Biochemist: The target is a plant DC-UbP/UBTD2 N-terminal domain-containing protein from Euphyllophyta, possibly just one domain of it. The site is a mostly helical surface, and the binder is a nanobody, numbered sequentially along its chain.

The target sequence is: MGCAGSTQSQAEGPVKKIRKPKPWKHTQPISKAELVKMREEFWDTAPHYGGTKEIWDALRAAAEADISLAQTIVDSAGVIVQNNDLTTCYDERGAKYDLPKYVLSEPTNLVEES

The starting binder is: EVQLVESGGGVVQPGGSLRLSCAASGFTVSDYALYWYRQAAGIERELIATIFSNGFTAYVDSVKGRFTISRDNSENTMYLQMNSLRAEDTGLYYCARLDLANLRRYYWGQGTLVTVSS

Computed backbone of the complex, before any changes:
């Protein structure tokens, strides 16, 4: 028997285990090329509204990595994860980082470009 | 060709309101992030608000709570509702879209002047 029960333990591990967002559908079908465009627009724009370049670069790297590497990046950068799917994060100074699902995963209604 | 045309600027007293429009042609407004910038005399243009293609919005702290960016996809137009205007909001207001062929460059409108004076 591993854990003594379902009550919370006193384990000191502030790191929240992350996962990619659950499957989601864009309001209209979009192509991969359109998705790439949306992502580039987001990563170019969001740092103007707050946060630091270091944290934004780490979040972009995490968003583009598989879950195991993404966890390592987030932990190493000192990112505080509010939502397990990375859609809301903070840094140690309290700056908030909101990530839309489209930078974190592909929608279920992604279409081919032919 | 991509074109952006701002309108709705004018003279207003402090505490007043204005709604700016950005009529777009050559592209669909819901397909791109769209931006509002402003430029006071002697200062570089500053980004003040963004609406992303998914509808998310962002604002700089100096306008948050007073300005609202929106769009009307049927009119292919973006808006900036400006409330509780202050003297420091005086400036030339531009709408913009990123030029993806030349990353980090924008298509710009010609600007609409907002003057907040007592």
């Amino acid at each position: 028997m591993g854990c003594a029960g379902s009550t919370q333990s006193q384990a000191e591990g502030p790191v929240k285990k992350i996962r990619k967002p659950k499957p989601w559908k864009h309001t209209q079908p979009i192509s991969k090329a359109e998705l790439v465009k949306m992502r580039e627009e987001f990563w170019d724009t969001a740092p103007h509204y707050g946060g630091t370049k270091e944290i934004w670069d780490a979040l972009r790297a995490a968003a583009e990595a598989d879950i195991s590497l993404a966890q390592t990046i987030v932990d190493s950068a000192g990112v505080i994860v509010q939502n397990n799917d990375l859609t809301t994060c903070y840094d140690e100074r309290g700056a908030k980082y909101d990530l839309p699902k489209y930078v974190l995963s592909e929608p279920t209604n992604l279409v081919e470009e032919s | 060709e991509v074109q952006l045309v701002e309108s709705g600027g004018g003279v207003v007293q402090p505490g007043g309101s204005l709604r700016l429009s950005c009529a777009a042609s050559g592209f669909t407004v819901s397909d791109y992030a769209l931006y509002w910038y402003r430029q006071a005399a002697g200062i570089e243009r500053e980004l003040i608000a963004t609406i992303f293609s998914n509808g998310f919005t962002a604002y700089v702290d100096s306008v948050k709570g007073r300005f609202t960016i929106s769009r009307d996809n049927s009119e292919n137009t973006m808006y900036l509702q400006m409330n509780s205007l202050r003297a420091e909001d005086t400036g030339l207001y531009y709408c913009a879209r990123l030029d993806l062929a030349n990353l980090r460059r924008y298509y710009w409108g010609q600007g609409t002047l907002v003057t907040v004076s007592s």

How do they meet?

Structural biologist: Every structure and every shift in binding here comes from computation, not measurement. The binder's CDR1 meets target Lys37, Glu41 and Thr45, and CDR3 also touches the first two. CDR2 and nearby framework residues cover target Phe42, Thr45, His48, Tyr49 and Tyr102. Each variant is compared with the reference, meaning the best design so far.

Biochemist: What happens with tyrosine in place of Asp31 in CDR1 and proline in place of Asn54 in CDR2?

Structural biologist: This variant is predicted to bind far more tightly and becomes the reference. Pro54 keeps the contact with target Tyr102 and adds Met38, plausibly because its nonpolar ring suits both. Position 31 retains its backbone hydrogen bond to target Lys37. Binder Phe56 gains target Phe42, while binder Leu98 leaves target Glu41. The pairing prevents crediting either mutation alone.

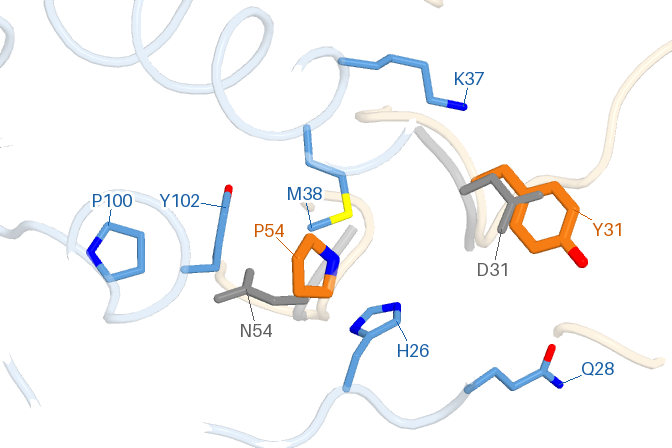
Proline in place of Asn54 and tyrosine in place of Asp31, with old side chains gray, new ones orange, and target residues including Lys37, Met38 and Tyr102 blue. Throughout, dashed lines are the polar contacts of just the one model drawn; the discussion ignores those that don't recur across predictions.

Biochemist: And leucine in place of Ala58, in CDR2?

Structural biologist: It comes out far ahead in the prediction. Alanine touches target Tyr49, whereas leucine also reaches Ala46, suggesting fuller coverage of a hydrophobic patch. Binder Ala49 gains a backbone hydrogen bond to target Tyr49, and binder Leu100 meets target Glu40. The reference now carries Tyr31, Pro54 and Leu58.

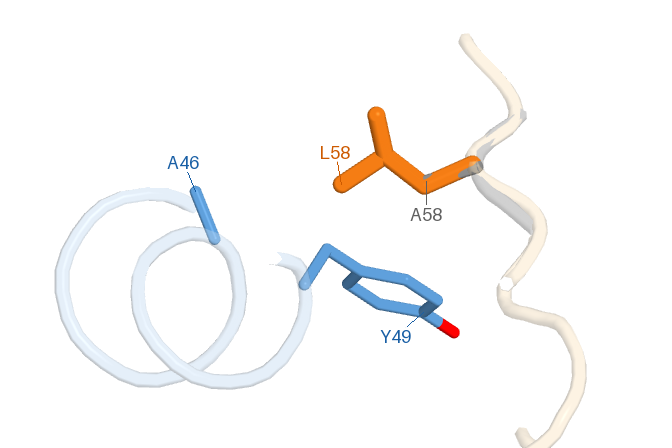
Leucine in place of Ala58, with target Ala46 and Tyr49.

Biochemist: What about isoleucine in place of Phe52 and leucine in place of Phe56, both in CDR2?

Structural biologist: The pair underperforms badly in silico, so the reference stays. Phe52 normally rests against target Glu41, Phe42 and Thr45, and Phe56 against target Phe42, Asp98 and Pro100. The variant cannot be placed reliably. Smaller aliphatic groups may be poor substitutes for one or both rings.

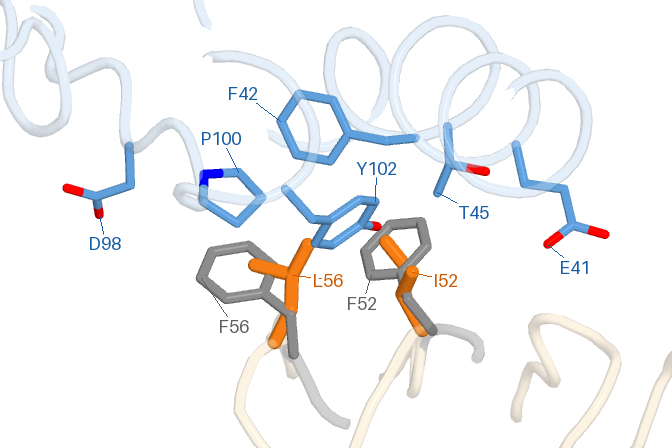
Isoleucine in place of Phe52 and leucine in place of Phe56, overlaid on the reference pose, with target Phe42, Thr45 and Pro100.

Biochemist: Tyrosine in place of Ala33 in CDR1, with lysine in place of Leu98 in CDR3?

Structural biologist: That scores below the reference. Ala33 lies against target Glu41 and makes a backbone hydrogen bond to it, while Leu98 only grazes target Asp44. In the variant the binder shifts: Tyr33 meets target Arg60, Ala61 and Glu64, and Lys98 bonds to the Glu64 backbone and forms a salt bridge with target Asp66. These gains apparently fail to repay lost contacts at target Lys37, Glu41 and Thr45.

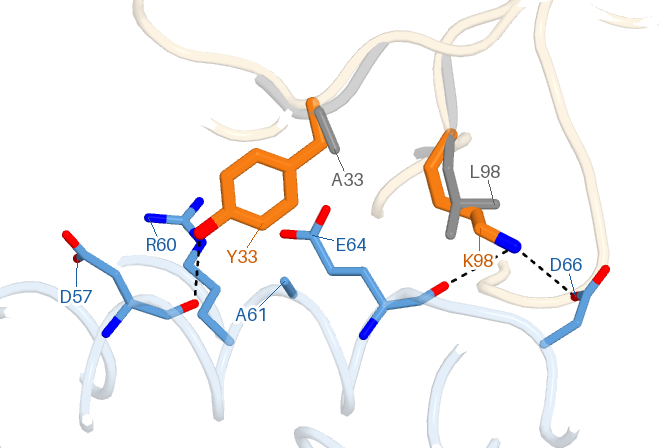
Tyrosine in place of Ala33 and lysine in place of Leu98, the old binder overlaid on the new pose, with target Arg60, Glu64 and Asp66.

Biochemist: How does aspartate in place of Tyr106, in CDR3, fare?

Structural biologist: It is predicted to be severely damaging, and no dependable binding arrangement emerges. Tyr106 has no consistent target contact, so the interface doesn't explain this. It might support the nanobody's own loop.

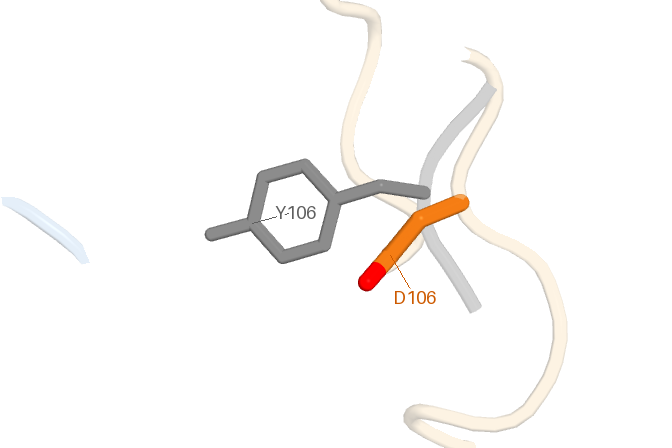
Aspartate in place of Tyr106, with no target residue near enough to draw.

Biochemist: Within CDR2, what about leucine in place of Phe52 and glutamine in place of Tyr59?

Structural biologist: The variant is predicted to bind more weakly. Leu52 still touches target Glu41, Phe42 and Thr45, position 59 still only brushes target Tyr49, and binder Ser53 even gains hydrogen bonds to Glu41. The contacts offer no clear cause, though leucine may cover that surface less well than a ring.

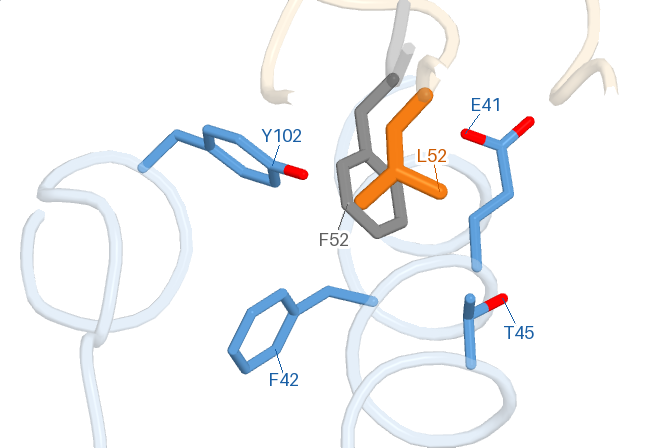
Leucine in place of Phe52, with target Glu41, Phe42 and Thr45.

Biochemist: And isoleucine in place of Thr57, in the same loop?

Structural biologist: It falls far behind in the prediction, with its placement uncertain. Thr57 makes no lasting contact with the target, so any explanation is tentative. Replacing its hydroxyl might disturb the stretch between binder Phe56 and Leu58.

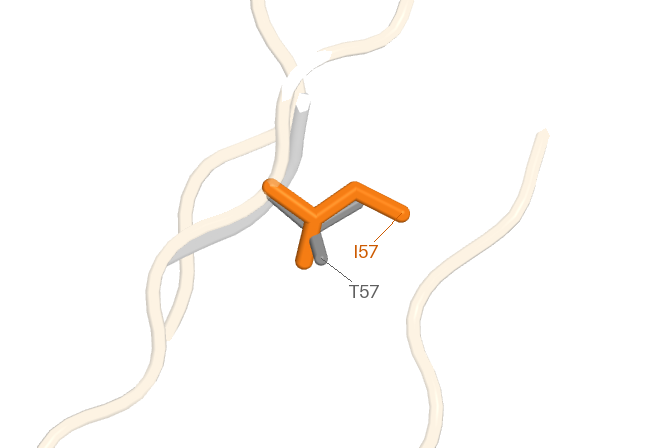
Isoleucine in place of Thr57, with no target residue within drawing range.

Biochemist: What does glutamate in place of Pro54 do?

Structural biologist: It scores far below the reference. Proline sits against target Met38 and Tyr102, whereas the glutamate variant finds no convincing pose. A charge probably suits those largely nonpolar neighbours poorly, and the loop may also miss proline's rigidity.

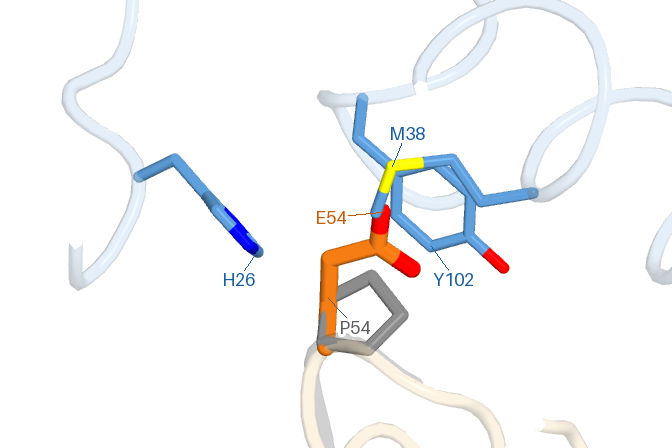
Glutamate in place of Pro54, overlaid on the reference pose, with target His26, Met38 and Tyr102.

Biochemist: Isoleucine in place of Phe56, together with valine in place of Leu58?

Structural biologist: That combination underperforms in silico. Position 56 keeps target Pro100 and gains Tyr102 but loses Phe42 and Asp98. Val58 holds target Tyr49 without reaching Ala46. Both side chains are smaller, so reduced reach at either could be responsible.

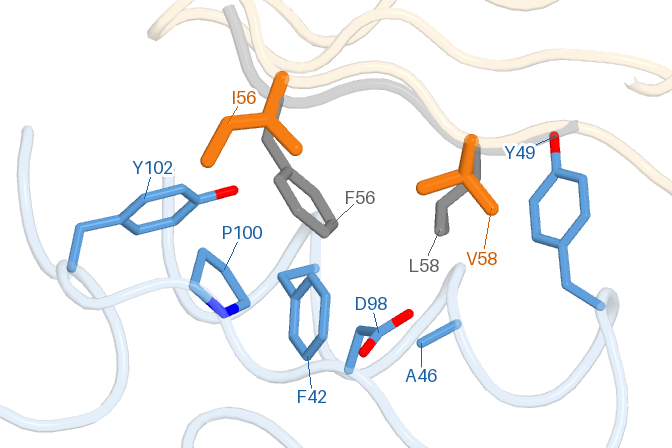
Isoleucine in place of Phe56 and valine in place of Leu58, with target Phe42, Ala46, Tyr49 and Pro100.

Biochemist: How about aspartate in place of Pro54?

Structural biologist: Predicted binding is much weaker. Aspartate keeps target Tyr102 but loses Met38. Binder Tyr31 and Tyr32 also let go of target Lys37, and binder Phe52 of target Glu41. Taken with glutamate, this suggests that negative charge is a poor replacement for the compact nonpolar ring.

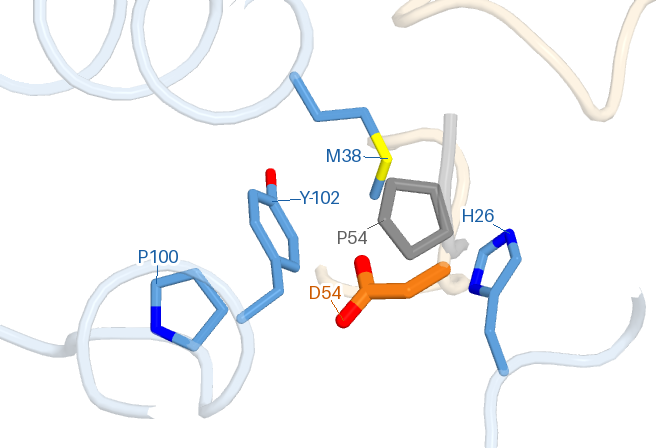
Aspartate in place of Pro54, with target Met38 and Tyr102.

Biochemist: In CDR1, asparagine in place of Tyr32 and phenylalanine in place of Ala33?

Structural biologist: Together they are predicted to be highly damaging. In the reference, Tyr32 leans on target Lys37 and Ala33 fits against target Glu41, but the variant has no trustworthy pose. Both variants with a large ring at 33 lose ground, which hints at limited room, although neither isolates that mutation.

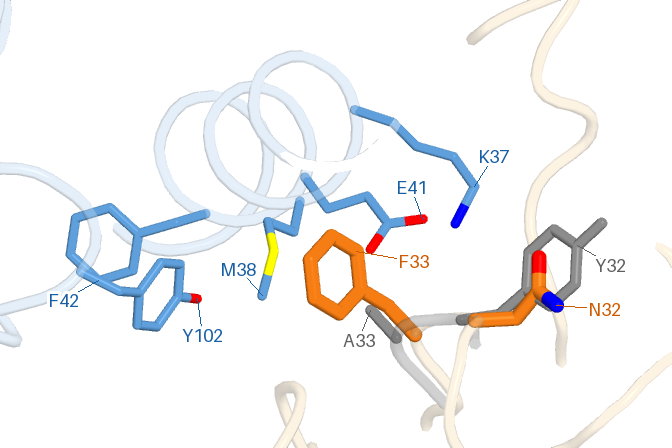
Asparagine in place of Tyr32 and phenylalanine in place of Ala33, overlaid on the reference pose, with target Lys37 and Glu41.

Biochemist: What about tyrosine in place of Phe52?

Structural biologist: It comes out far behind in the prediction, without a reliable placement. The only addition is a hydroxyl, on a ring that lies against target Glu41, Phe42 and Thr45. I infer a close fit, with too little room or no hydrogen-bond partner for that group.

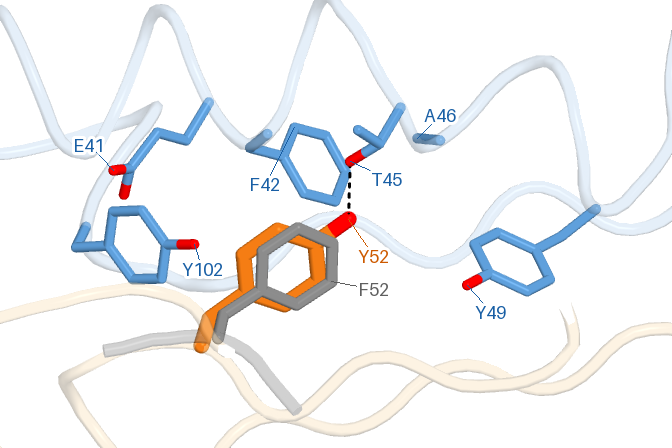
Tyrosine in place of Phe52, with target Glu41, Phe42 and Thr45.

Biochemist: Phenylalanine in place of Ser53 and isoleucine in place of Tyr59, both in CDR2?

Structural biologist: This variant scores far below the reference. Ser53 only skims target Met38 and Glu41, while phenylalanine engages target Trp24, His26, Met38 and Tyr102. However, the binder shifts, losing its CDR1 contacts with target Lys37 and its Phe52 contact with Glu41. Position 59 remains marginal. The new ring may be accommodated at the expense of the existing fit.

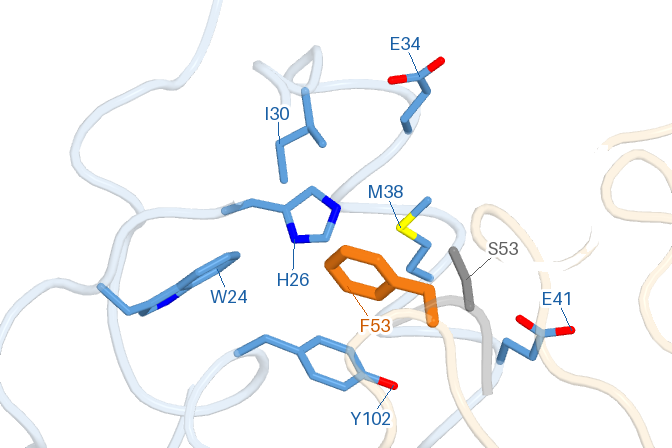
Phenylalanine in place of Ser53, with target Trp24, His26, Met38 and Tyr102.

Biochemist: And asparagine in place of Tyr31, with isoleucine in place of Leu58?

Structural biologist: The pair is predicted to bind more weakly. Asn31 preserves the backbone hydrogen bond to target Lys37, and Ile58 still touches target Ala46 and Tyr49. The unchanged partners leave the loss unexplained, though isoleucine's different branching could matter.

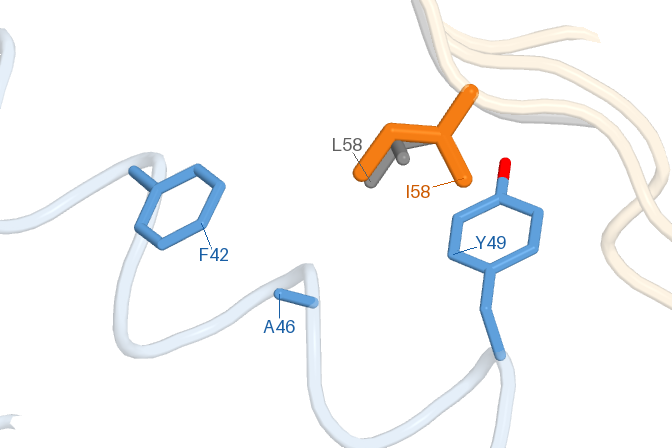
Isoleucine in place of Leu58, with target Phe42, Ala46 and Tyr49.

Biochemist: What follows from proline in place of Ser53 and phenylalanine in place of Leu58?

Structural biologist: They underperform heavily in silico. Pro53 meets target Tyr102 and Phe58 adds target Phe42, but the pose moves. Despite other new contacts, including target Gln28 and Leu99, CDR1 releases target Lys37 and binder Phe52 leaves target Glu41. Both variants replacing Ser53 share these losses, so serine may help preserve the alignment.

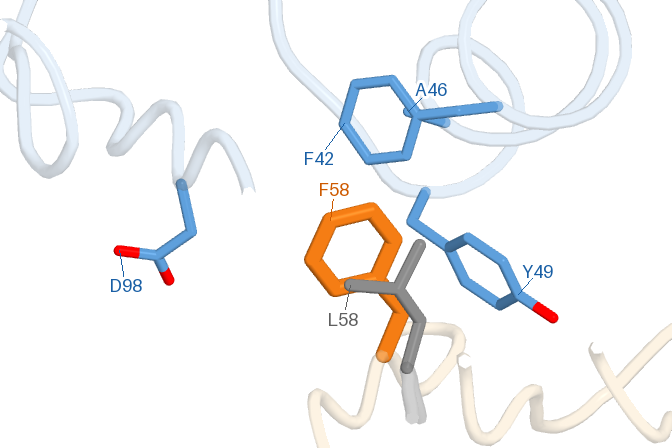
Phenylalanine in place of Leu58, with target Phe42, Ala46 and Tyr49.

Biochemist: Leucine in place of Tyr59?

Structural biologist: It is predicted to be tolerated, scoring about level, and the reference stays. Either side chain only brushes target Tyr49, so the ring probably contributes little to the interface.

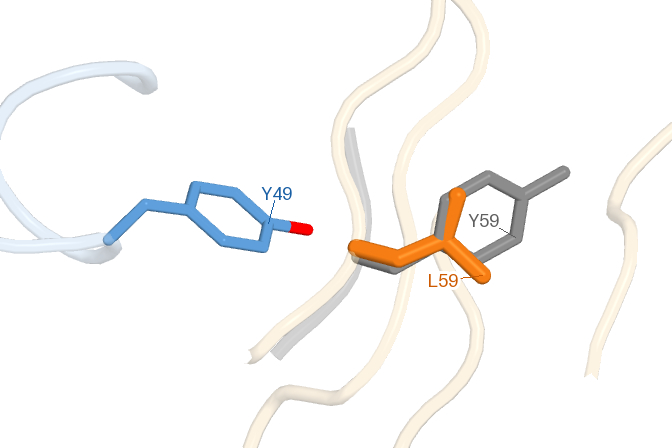
Leucine in place of Tyr59, with target Tyr49.

Biochemist: How about aspartate in place of Tyr31 and phenylalanine in place of Leu58?

Structural biologist: The prediction is essentially unchanged, and neither mutation is carried forward. Asp31 keeps the backbone hydrogen bond to target Lys37, while Phe58 touches target Phe42 as well as Ala46 and Tyr49. Unless their effects cancel, both seem acceptable. That points toward Pro54 in the first variant's gain, and toward Pro53 in the other Phe58 variant's loss.

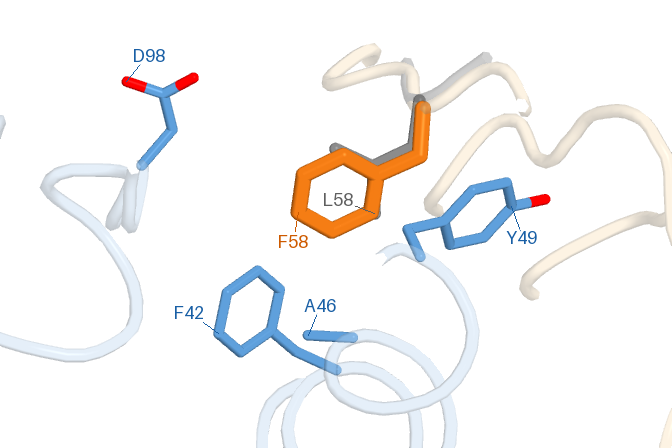
Phenylalanine in place of Leu58, with target Phe42, Ala46, Tyr49 and Asp98.

Biochemist: Alanine in place of Tyr35 in CDR1, with methionine in place of Phe56?

Structural biologist: That is predicted to bind far more weakly. Tyr35 both rests on target Thr45 and hydrogen-bonds to it, whereas alanine makes no stable contact. Met56 keeps target Phe42 and Pro100 but loses Asp98. Losing the tyrosine's reach and hydroxyl plausibly hurts, though the two effects cannot be separated.

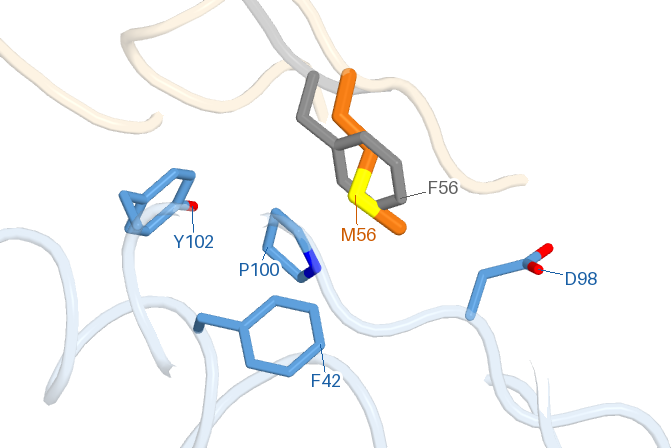
Methionine in place of Phe56, with target Phe42, Asp98 and Pro100.

Biochemist: Which design is best overall?

Structural biologist: The one carrying Tyr31, Pro54 and Leu58. It is predicted to bind far more tightly than the start, with a confidently modelled interface.

Its sequence is: EVQLVESGGGVVQPGGSLRLSCAASGFTVSYYALYWYRQAAGIERELIATIFSPGFTLYVDSVKGRFTISRDNSENTMYLQMNSLRAEDTGLYYCARLDLANLRRYYWGQGTLVTVSS

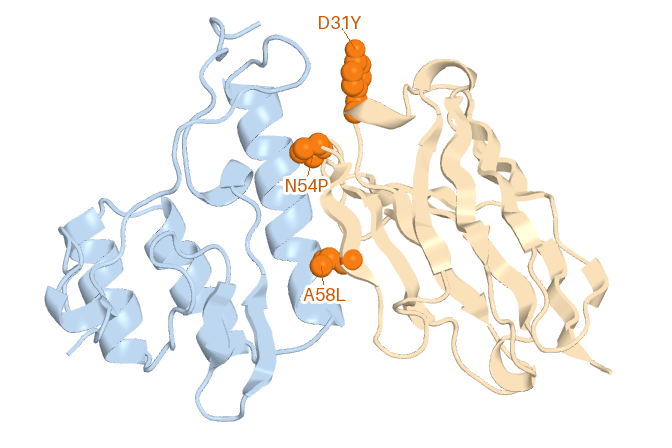
The whole final complex, target pale blue and binder pale orange, with side chains that differ from the start as orange spheres.

Biochemist: So what does this target want from a binder?

Structural biologist: The predictions favor a closely fitting, nonpolar CDR2 face: Phe52 and Phe56 around target Phe42, Pro54 against target Met38 and Tyr102, and leucine, or perhaps phenylalanine, at 58 over target Ala46 and Tyr49. Hydrogen bonds complete it, from binder Thr50 to target Tyr49, binder Tyr35 to target Thr45, and backbone bonds at binder positions 31 and 33 to target Lys37 and Glu41.

In the binder, they favor keeping Ala33 and Ser53 small and retaining Thr57 and Tyr106 despite their lack of steady contacts, with some latitude at 31 and 59. They disfavor acids at 54, a hydroxyl on the ring at 52, and variants that trade away the interface's aromatic rings or gain contacts by shifting the pose.